Side-chain substitutions in a minibinder against HigB1

The target was HigB1, an endoribonuclease from Alphaproteobacteria, with this sequence: MPWQVEILDETVLGELDAWPPKVRAALDKIIERIESLGLEALHPPFVKHLQGKLWEMRPGAAGNEGRALYVTVTGQRVVIVVAFMKKSQRTPKRWLDLALERAKGIA

The starting design was a 75-residue minibinder: MIIYDVPDEDLENWVSYMADLVEDARDEFGDVSVDAVIDNYIANPQIVGGVEAKPRMSKKFVKRLKKGVKEALAQ

Co-folded model of the target and the binder:
């Protein structure tokens, strides 16, 4: 089965819709790579492991960086659970906590 | 083990990635140099998608990476 990338719900879609278009396009390229070549085709610096099943996609364009936090789920599914634009600081703990909380609703 | 070539156009992405790793290392271990974190990362394979993987970077790229990370963290 090919890998499939899902967006958790309308809240996460709304978070992604706030991104600059070029950063969203960079995310779309990462997603296309996963779905066509498999998750193992994605490596640093475009992905970073955070903890357990929680990972982050790191799309960037024109000096702007997004973060799409995702979990891997059985059945070769990647589910994006949080999206935000990176500030000059590291990913705040609140985003990690939110991602873990949202991930509880996935099988 | 997979060795993947790092293109020059990815420098900004790598600077951001390594700056995060340096900050993670400093949170865990205290005073750790940028050069040490980067050299250790390059020297040791990482697990990516269930396989060991390692970036291949030119000497020029590594020099630019170290400079860029130091500049990013000084801000």
């Amino acid at each position: 089965m090919p890998w499939q990338v899902e967006i958790l719900d309308e809240t996460v879609l709304g978070e992604l819709d706030a991104w600059p278009p070029k950063v969203r396009a960079a995310l779309d390229k990462i997603i296309e790579r996963i779905e066509s070549l498999g998750l193992e085709a994605l490596h640093p610096p475009f992905v970073k492991h955070l903890q357990g099943k929680l990972w982050e996609m790191r799309p960037g364009a024109a000096g702007n960086e997004g973060r799409a936090l995702y979990v891997t789920v059985t059945g070769q599914r990647v589910v994006i659970v949080v999206a935000f634009m990176k500030k000059s600081q590291r990913t705040p703990k609140r985003w990690l906590d939110l991602a873990l909380e949202r991930a509880k609703g996935i099988a | 083990m997979i060795i993947y070539d790092v293109p020059d156009e990815d420098l900004e992405n790598w600077v951001s990635y390594m700056a995060d790793l340096v900050e993670d290392a400093r949170d865990e271990f205290g005073d750790v140099s940028v050069d040490a974190v980067i050299d250790n990362y390059i020297a040791n394979p990482q697990i990516v998608g269930g396989v060991e993987a390692k970036p291949r970077m030119s000497k020029k790229f590594v020099k630019r990476l170290k400079k860029g990370v130091k500049e990013a963290l000084a801000q």

The target's site included a loop carrying His43, Pro44, Pro45 and Phe46, a largely nonpolar patch of Leu39, Trp55 and Tyr70, and a charged region where Lys48, Arg58, Arg67, Lys86 and Arg90 outnumbered Glu56 and Glu65. All structures and binding outcomes here were computed, not measured. Each variant was compared with its parent, the best design up to that point.

The G49H variant was predicted to gain a great deal of affinity. Gly49, in a binder loop, had only grazed target Glu40, whereas histidine lay against target Leu39, Trp55 and Tyr70 and hydrogen-bonded to the tyrosine. Its ring probably suited the patch by covering nonpolar surface while offering the hydroxyl a partner. This variant became the parent.

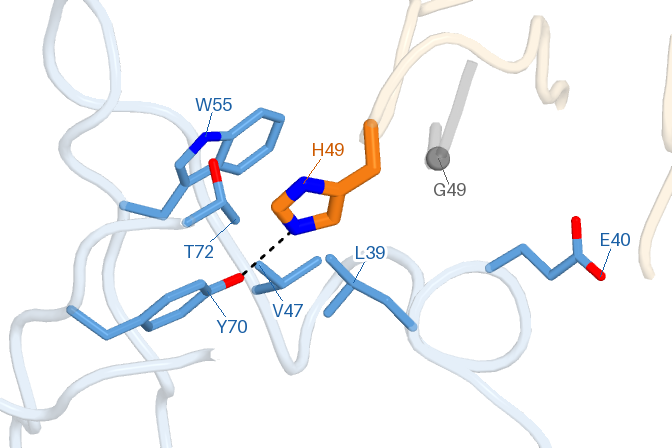
G49H beside target Leu39, Trp55 and Tyr70, with the old side chain gray, the new one orange and target residues blue. In every panel, a dashed line is a polar contact in that particular model; the text goes by what most predictions agree on, which may be fewer bonds.

Following Y17L+H49W, the binder was expected to bind far less tightly. Leucine in its first helix lost the tyrosine's contact with target Pro44. Tryptophan spread toward target Glu40, Leu42 and His43 but gave up Tyr70 and the hydrogen bond, a plausible cost, although neither substitution was isolated.

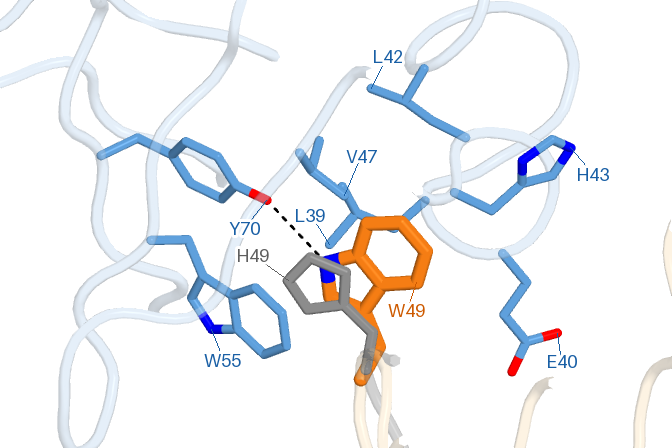
H49W with target Leu39, His43, Trp55 and Tyr70.

The V48L variant was compared with the parent, and its modelled binding was worse. This binder strand position had touched target Pro44, and leucine added His43 and Trp55, while binder Glu23 lost its salt bridge to target Arg90. The extra bulk may have shifted how the binder sat.

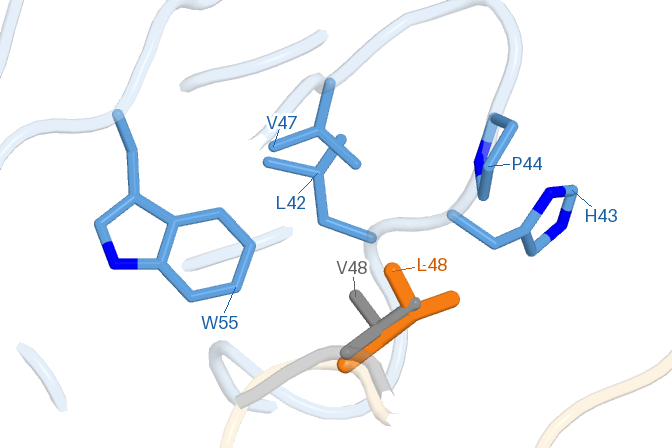
V48L near target His43, Pro44 and Trp55.

For D27E, the predicted outcome was essentially unchanged affinity. Either acid on the binder's first helix paired with target Arg90, whose flexible side chain could presumably accommodate the extra methylene.

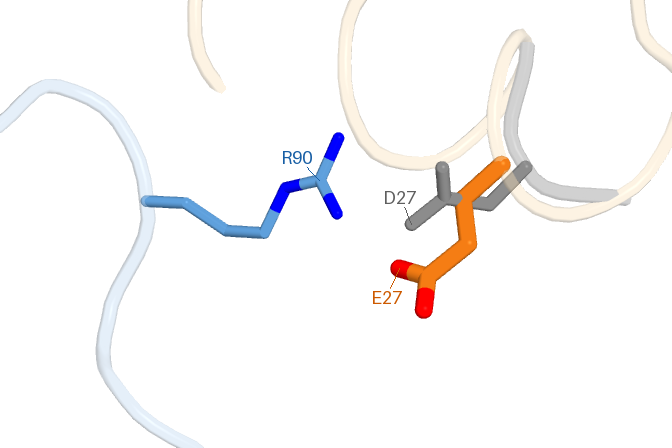
D27E opposite target Arg90.

The modelled complex suggested that D27E+V51I+K54L left binding much as it was. The bridge to target Arg90 persisted, and on the binder's third strand Ile51 met target Glu40 more fully than valine had. Neither residue at binder position 54 engaged the target steadily.

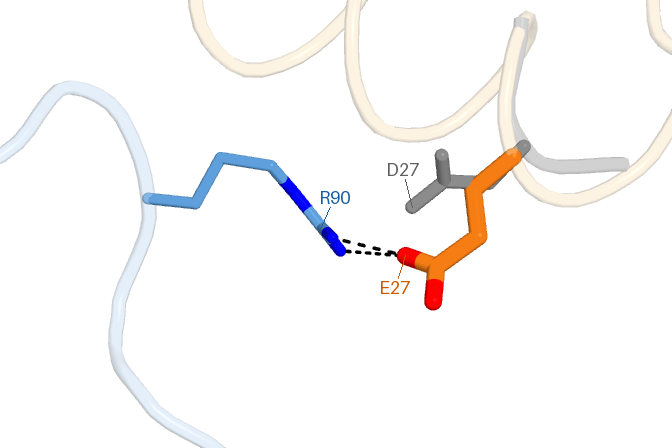
The D27E substitution beside target Arg90.

Y4H+W14M+H49T was predicted to be far worse. Binder His4 still touched target His43, but Met14 kept only Pro45 of the two target prolines. Binder Thr49 reached target Leu39 alone, losing Trp55 and Tyr70. Smaller side chains probably left both surfaces poorly covered, so the G49H design remained the parent.

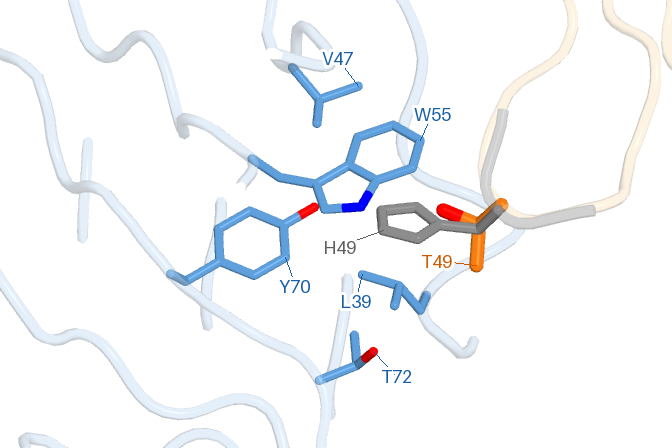
H49T with target Leu39, Trp55 and Tyr70.

The L21V+E23D+A53V variant was predicted to gain affinity and became the parent. In the binder's first helix, Val21 drew back from target Lys48, and Asp23 touched target Arg90 without the former salt bridge. Val53, on the binder's third strand, newly brushed target His43 and Pro44. These changes hardly explained the gain, but new hydrogen bonds from binder Tyr4 to the target Pro44 backbone, and from the binder Ser16 backbone to target Arg58, suggested better seating.

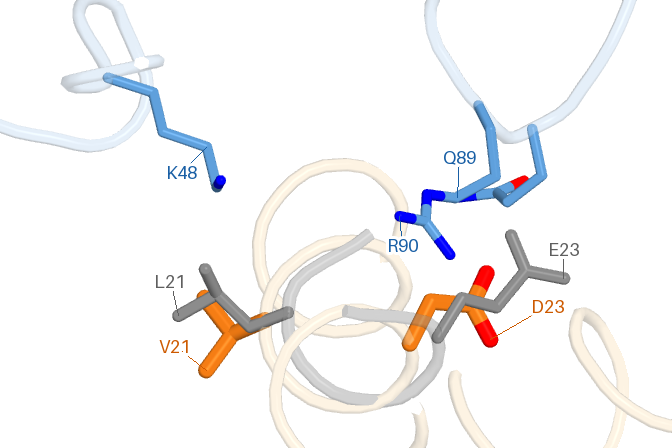
E23D and L21V with target Lys48, Gln89 and Arg90.

Following N13Q+D23E, the binder was expected to bind about as tightly as its new parent. Glutamine in the first helix retained target Pro45 and added Phe46, to no evident benefit, while either acid at binder position 23 rested against target Arg90.

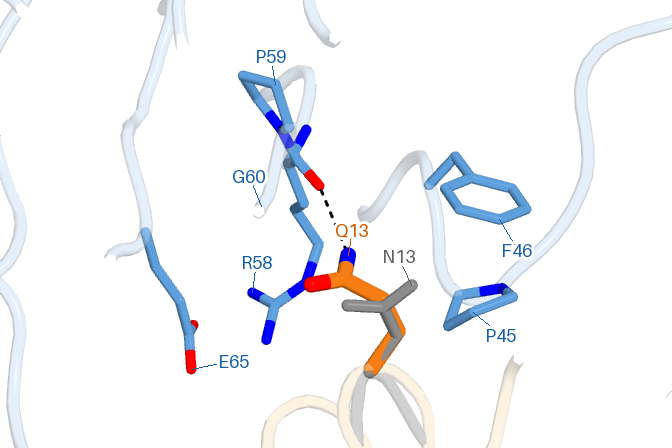
N13Q beside target Pro45 and Phe46.

Set against the parent, D10M+S16Y+D27R had worse computed binding. Binder Met10 added target Pro45 to its Phe46 contact, but Tyr16 traded serine's hydrogen bonds to target Arg58, Glu65 and Lys86 for contact with Ala62. Binder Arg27 put a positive charge beside target Arg90, replacing a salt bridge. Either polar disruption could have contributed.

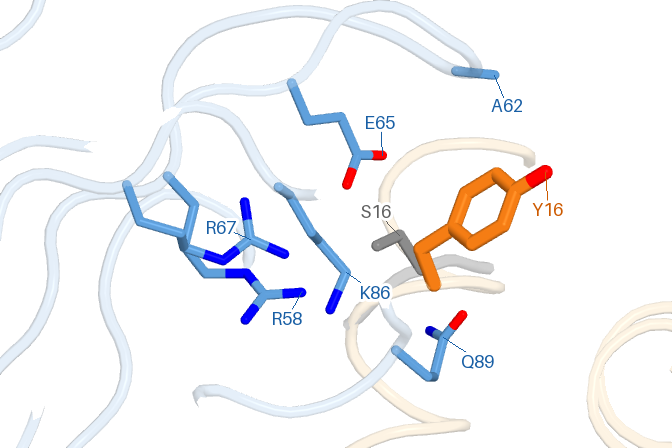
S16Y among target Arg58, Ala62, Glu65 and Lys86.

For Y17N+V21I+D24I, the prediction was a loss of affinity. Binder Asn17 hydrogen-bonded to target Arg58 but no longer covered Pro44 or Lys48. Binder Ile21 made no lasting contact, and Ile24 lay against target Gln89 and Arg90 without aspartate's bridges to Lys48 and Arg90. Lost packing and charge pairing may have acted together.

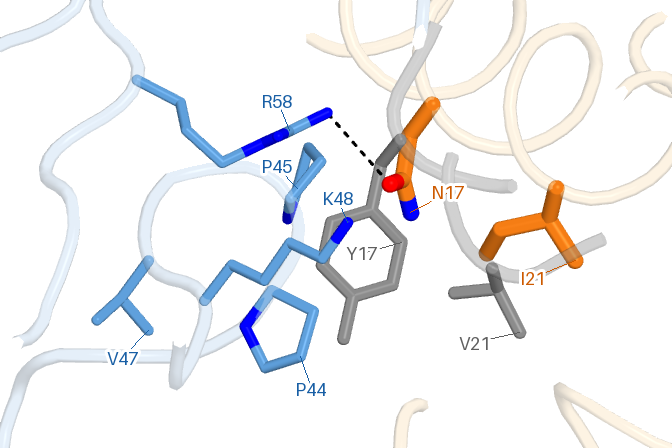
Y17N and V21I near target Pro44, Pro45, Lys48 and Arg58.

Modelling suggested that N13H+D23E+V51I did not appreciably change binding. Binder His13 reached target Phe46 as well as Pro45, just as glutamine had, while binder positions 23 and 51 kept their respective target partners, Arg90 and Glu40.

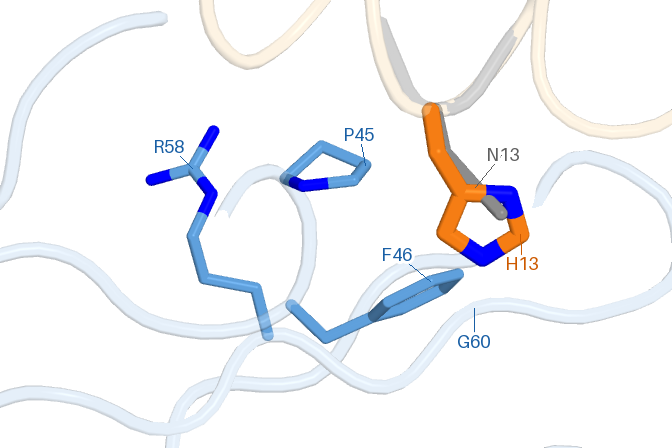
N13H beside target Pro45 and Phe46.

Y17L+D24A made no clear predicted difference. Binder Leu17 lost target Lys48 but this time held Pro44 along with Pro45 and Arg58, and binder Ala24 gave up both salt bridges. Those bridges thus seemed dispensable and leucine adequate, pointing toward H49W in the earlier Y17L+H49W loss, although the parents differed.

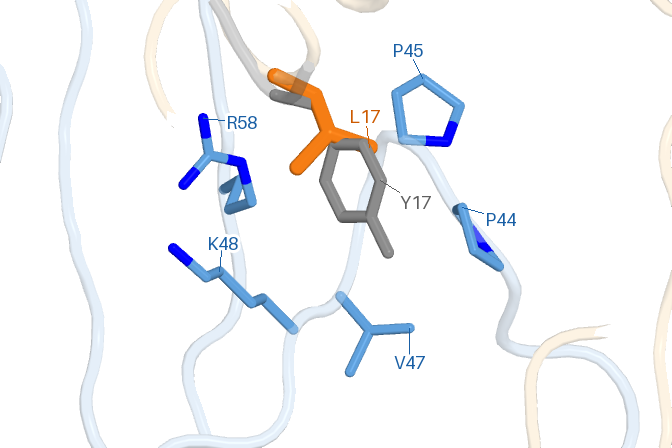
Y17L with target Pro44, Pro45, Lys48 and Arg58.

The E12D+D23N+V51M variant was predicted to keep roughly the parent's affinity. Binder Asp12 lost a glancing contact with target Gly63, Asn23 stayed against target Arg90, and Met51 stayed against target Glu40. A charge at binder position 23 appeared unnecessary here.

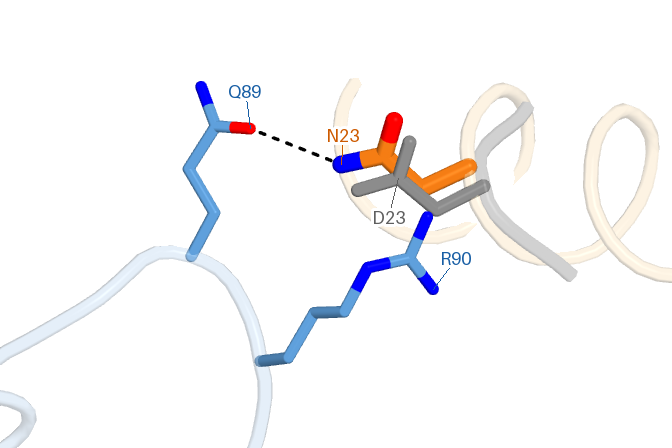
D23N near target Gln89 and Arg90.

Following W14Y+A72R, the binder was expected to bind more tightly, and both substitutions were carried forward. Tyrosine covered target Pro44 and Pro45 as tryptophan had. In the binder's third helix, where alanine had made no stable contact, Arg72 formed a salt bridge with target Glu65 and a hydrogen bond to Gln89, despite lying near target Lys86. Binder Asp23 also gained polar links to target Gln89 and Arg90. Arginine seemed the likelier contributor, though it was not introduced alone.

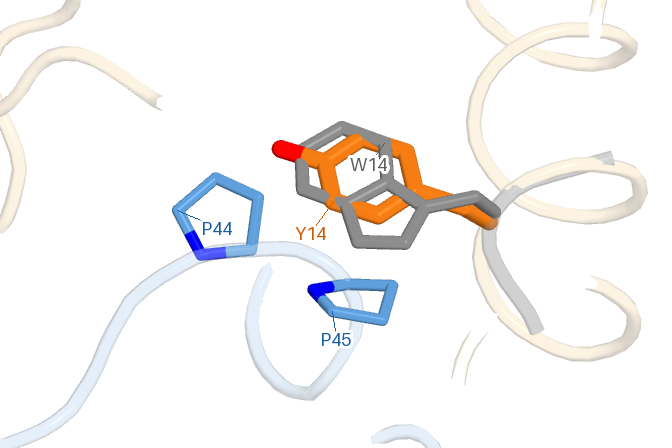
W14Y against target Pro44 and Pro45.

Compared with this parent, V51K was judged about equivalent in predicted binding. Lysine lay against target Glu40 as valine had, without forming a salt bridge. Placing opposite charges near each other was evidently not enough.

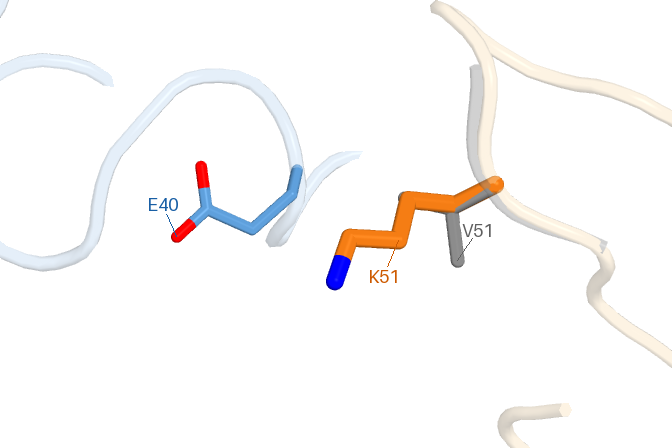
V51K beside target Glu40.

For Y17D+D23E+V51H, the predicted outcome was a large loss of affinity. Binder Asp17 gained a bridge to target Arg58 but abandoned Pro44 and Lys48, and binder Ser16 lost its bonds to target Arg58 and Arg67. Binder Glu23 lost target Arg90, while His51 kept target Glu40. The new charge pair probably could not replace the ring's packing, although the substitutions were not separated.

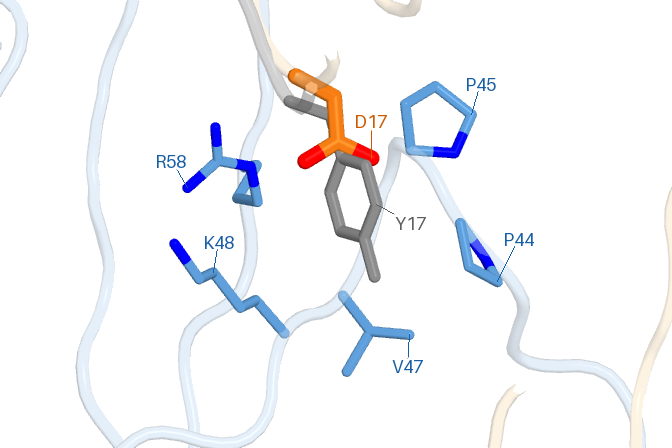
Y17D with target Pro44, Pro45, Lys48 and Arg58.

The modelled complex suggested that R72H loosened binding. Shorter and mostly uncharged, histidine scarcely reached target Glu65, losing that salt bridge and the hydrogen bond to target Gln89. Binder Ser16 and Asp23 lost hydrogen bonds too. This single substitution supported a contribution from binder Arg72.

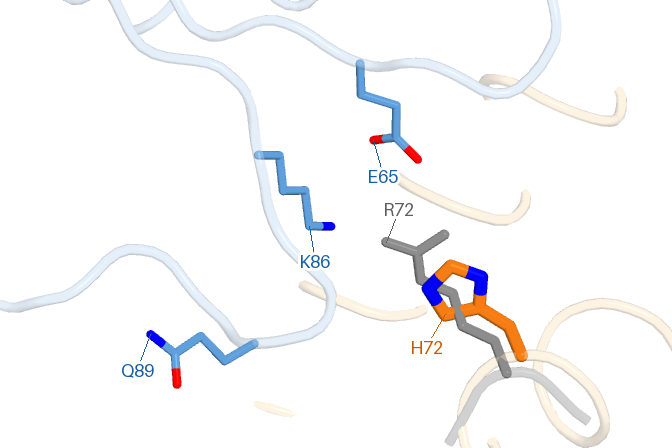
R72H near target Glu65, Lys86 and Gln89.

D10F+D23E+R72K was predicted to be worse. Binder Phe10 kept aspartate's contact with target Phe46, and Glu23 kept the bridge to target Arg90, but Lys72 only skimmed target Glu65. Binder positions 20, 23 and 72 all lost hydrogen bonds to target Gln89, which may have explained the decline.

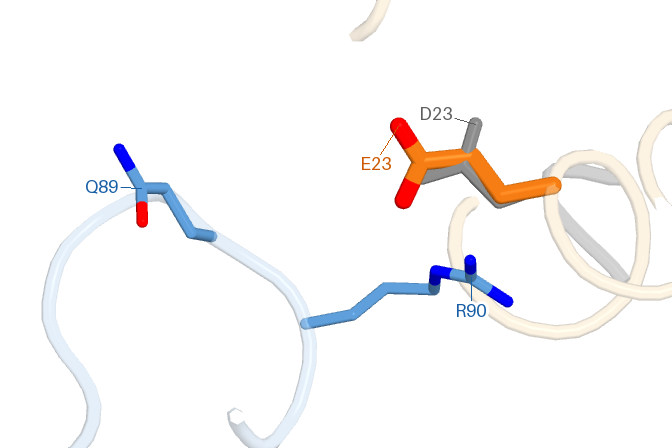
D23E beside target Gln89 and Arg90.

The R72K variant was predicted to retain about the parent's affinity. Here lysine preserved the bridge to target Glu65, though not the bond to Gln89, and binder Glu12 gained a hydrogen bond to the target Gly63 backbone. The preceding loss therefore probably depended on the accompanying substitutions.

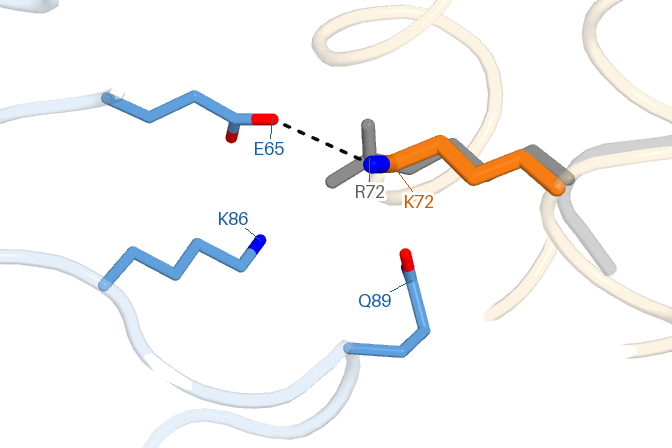
R72K near target Glu65, Lys86 and Gln89.

The best design overall carried W14Y+L21V+E23D+G49H+A53V+A72R. It had a confidently modelled interface and far better predicted binding than the start. Its sequence was: MIIYDVPDEDLENYVSYMADVVDDARDEFGDVSVDAVIDNYIANPQIVHGVEVKPRMSKKFVKRLKKGVKERLAQ

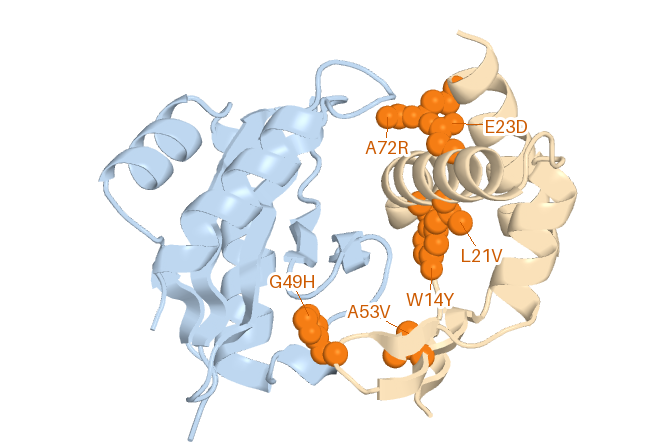
The final complex, with the target pale blue, the binder pale orange and side chains that differ from the start as orange spheres.

Taken together, the predictions favored histidine at binder position 49, against target Leu39, Trp55 and Tyr70, and a long positive side chain at binder position 72, reaching target Glu65. Along the binder's first helix they favored an aromatic residue at 14 and tyrosine, or in one setting leucine, at 17 to cover the target prolines. They also favored keeping the small, hydrogen-bonding binder Ser16 and an acid at 27 facing target Arg90. Binder Asp20 bridged target Arg58, Arg67 and Lys86 but was never varied, while binder positions 13 and 51 tolerated several side chains.

The binder substitutions most clearly disfavored were leucine at 48 and histidine at 72. On the less direct evidence of combined substitutions, the predictions also argued against tryptophan or threonine at 49, short polar residues at 17, a bulky ring at 16 and a positive charge at 27.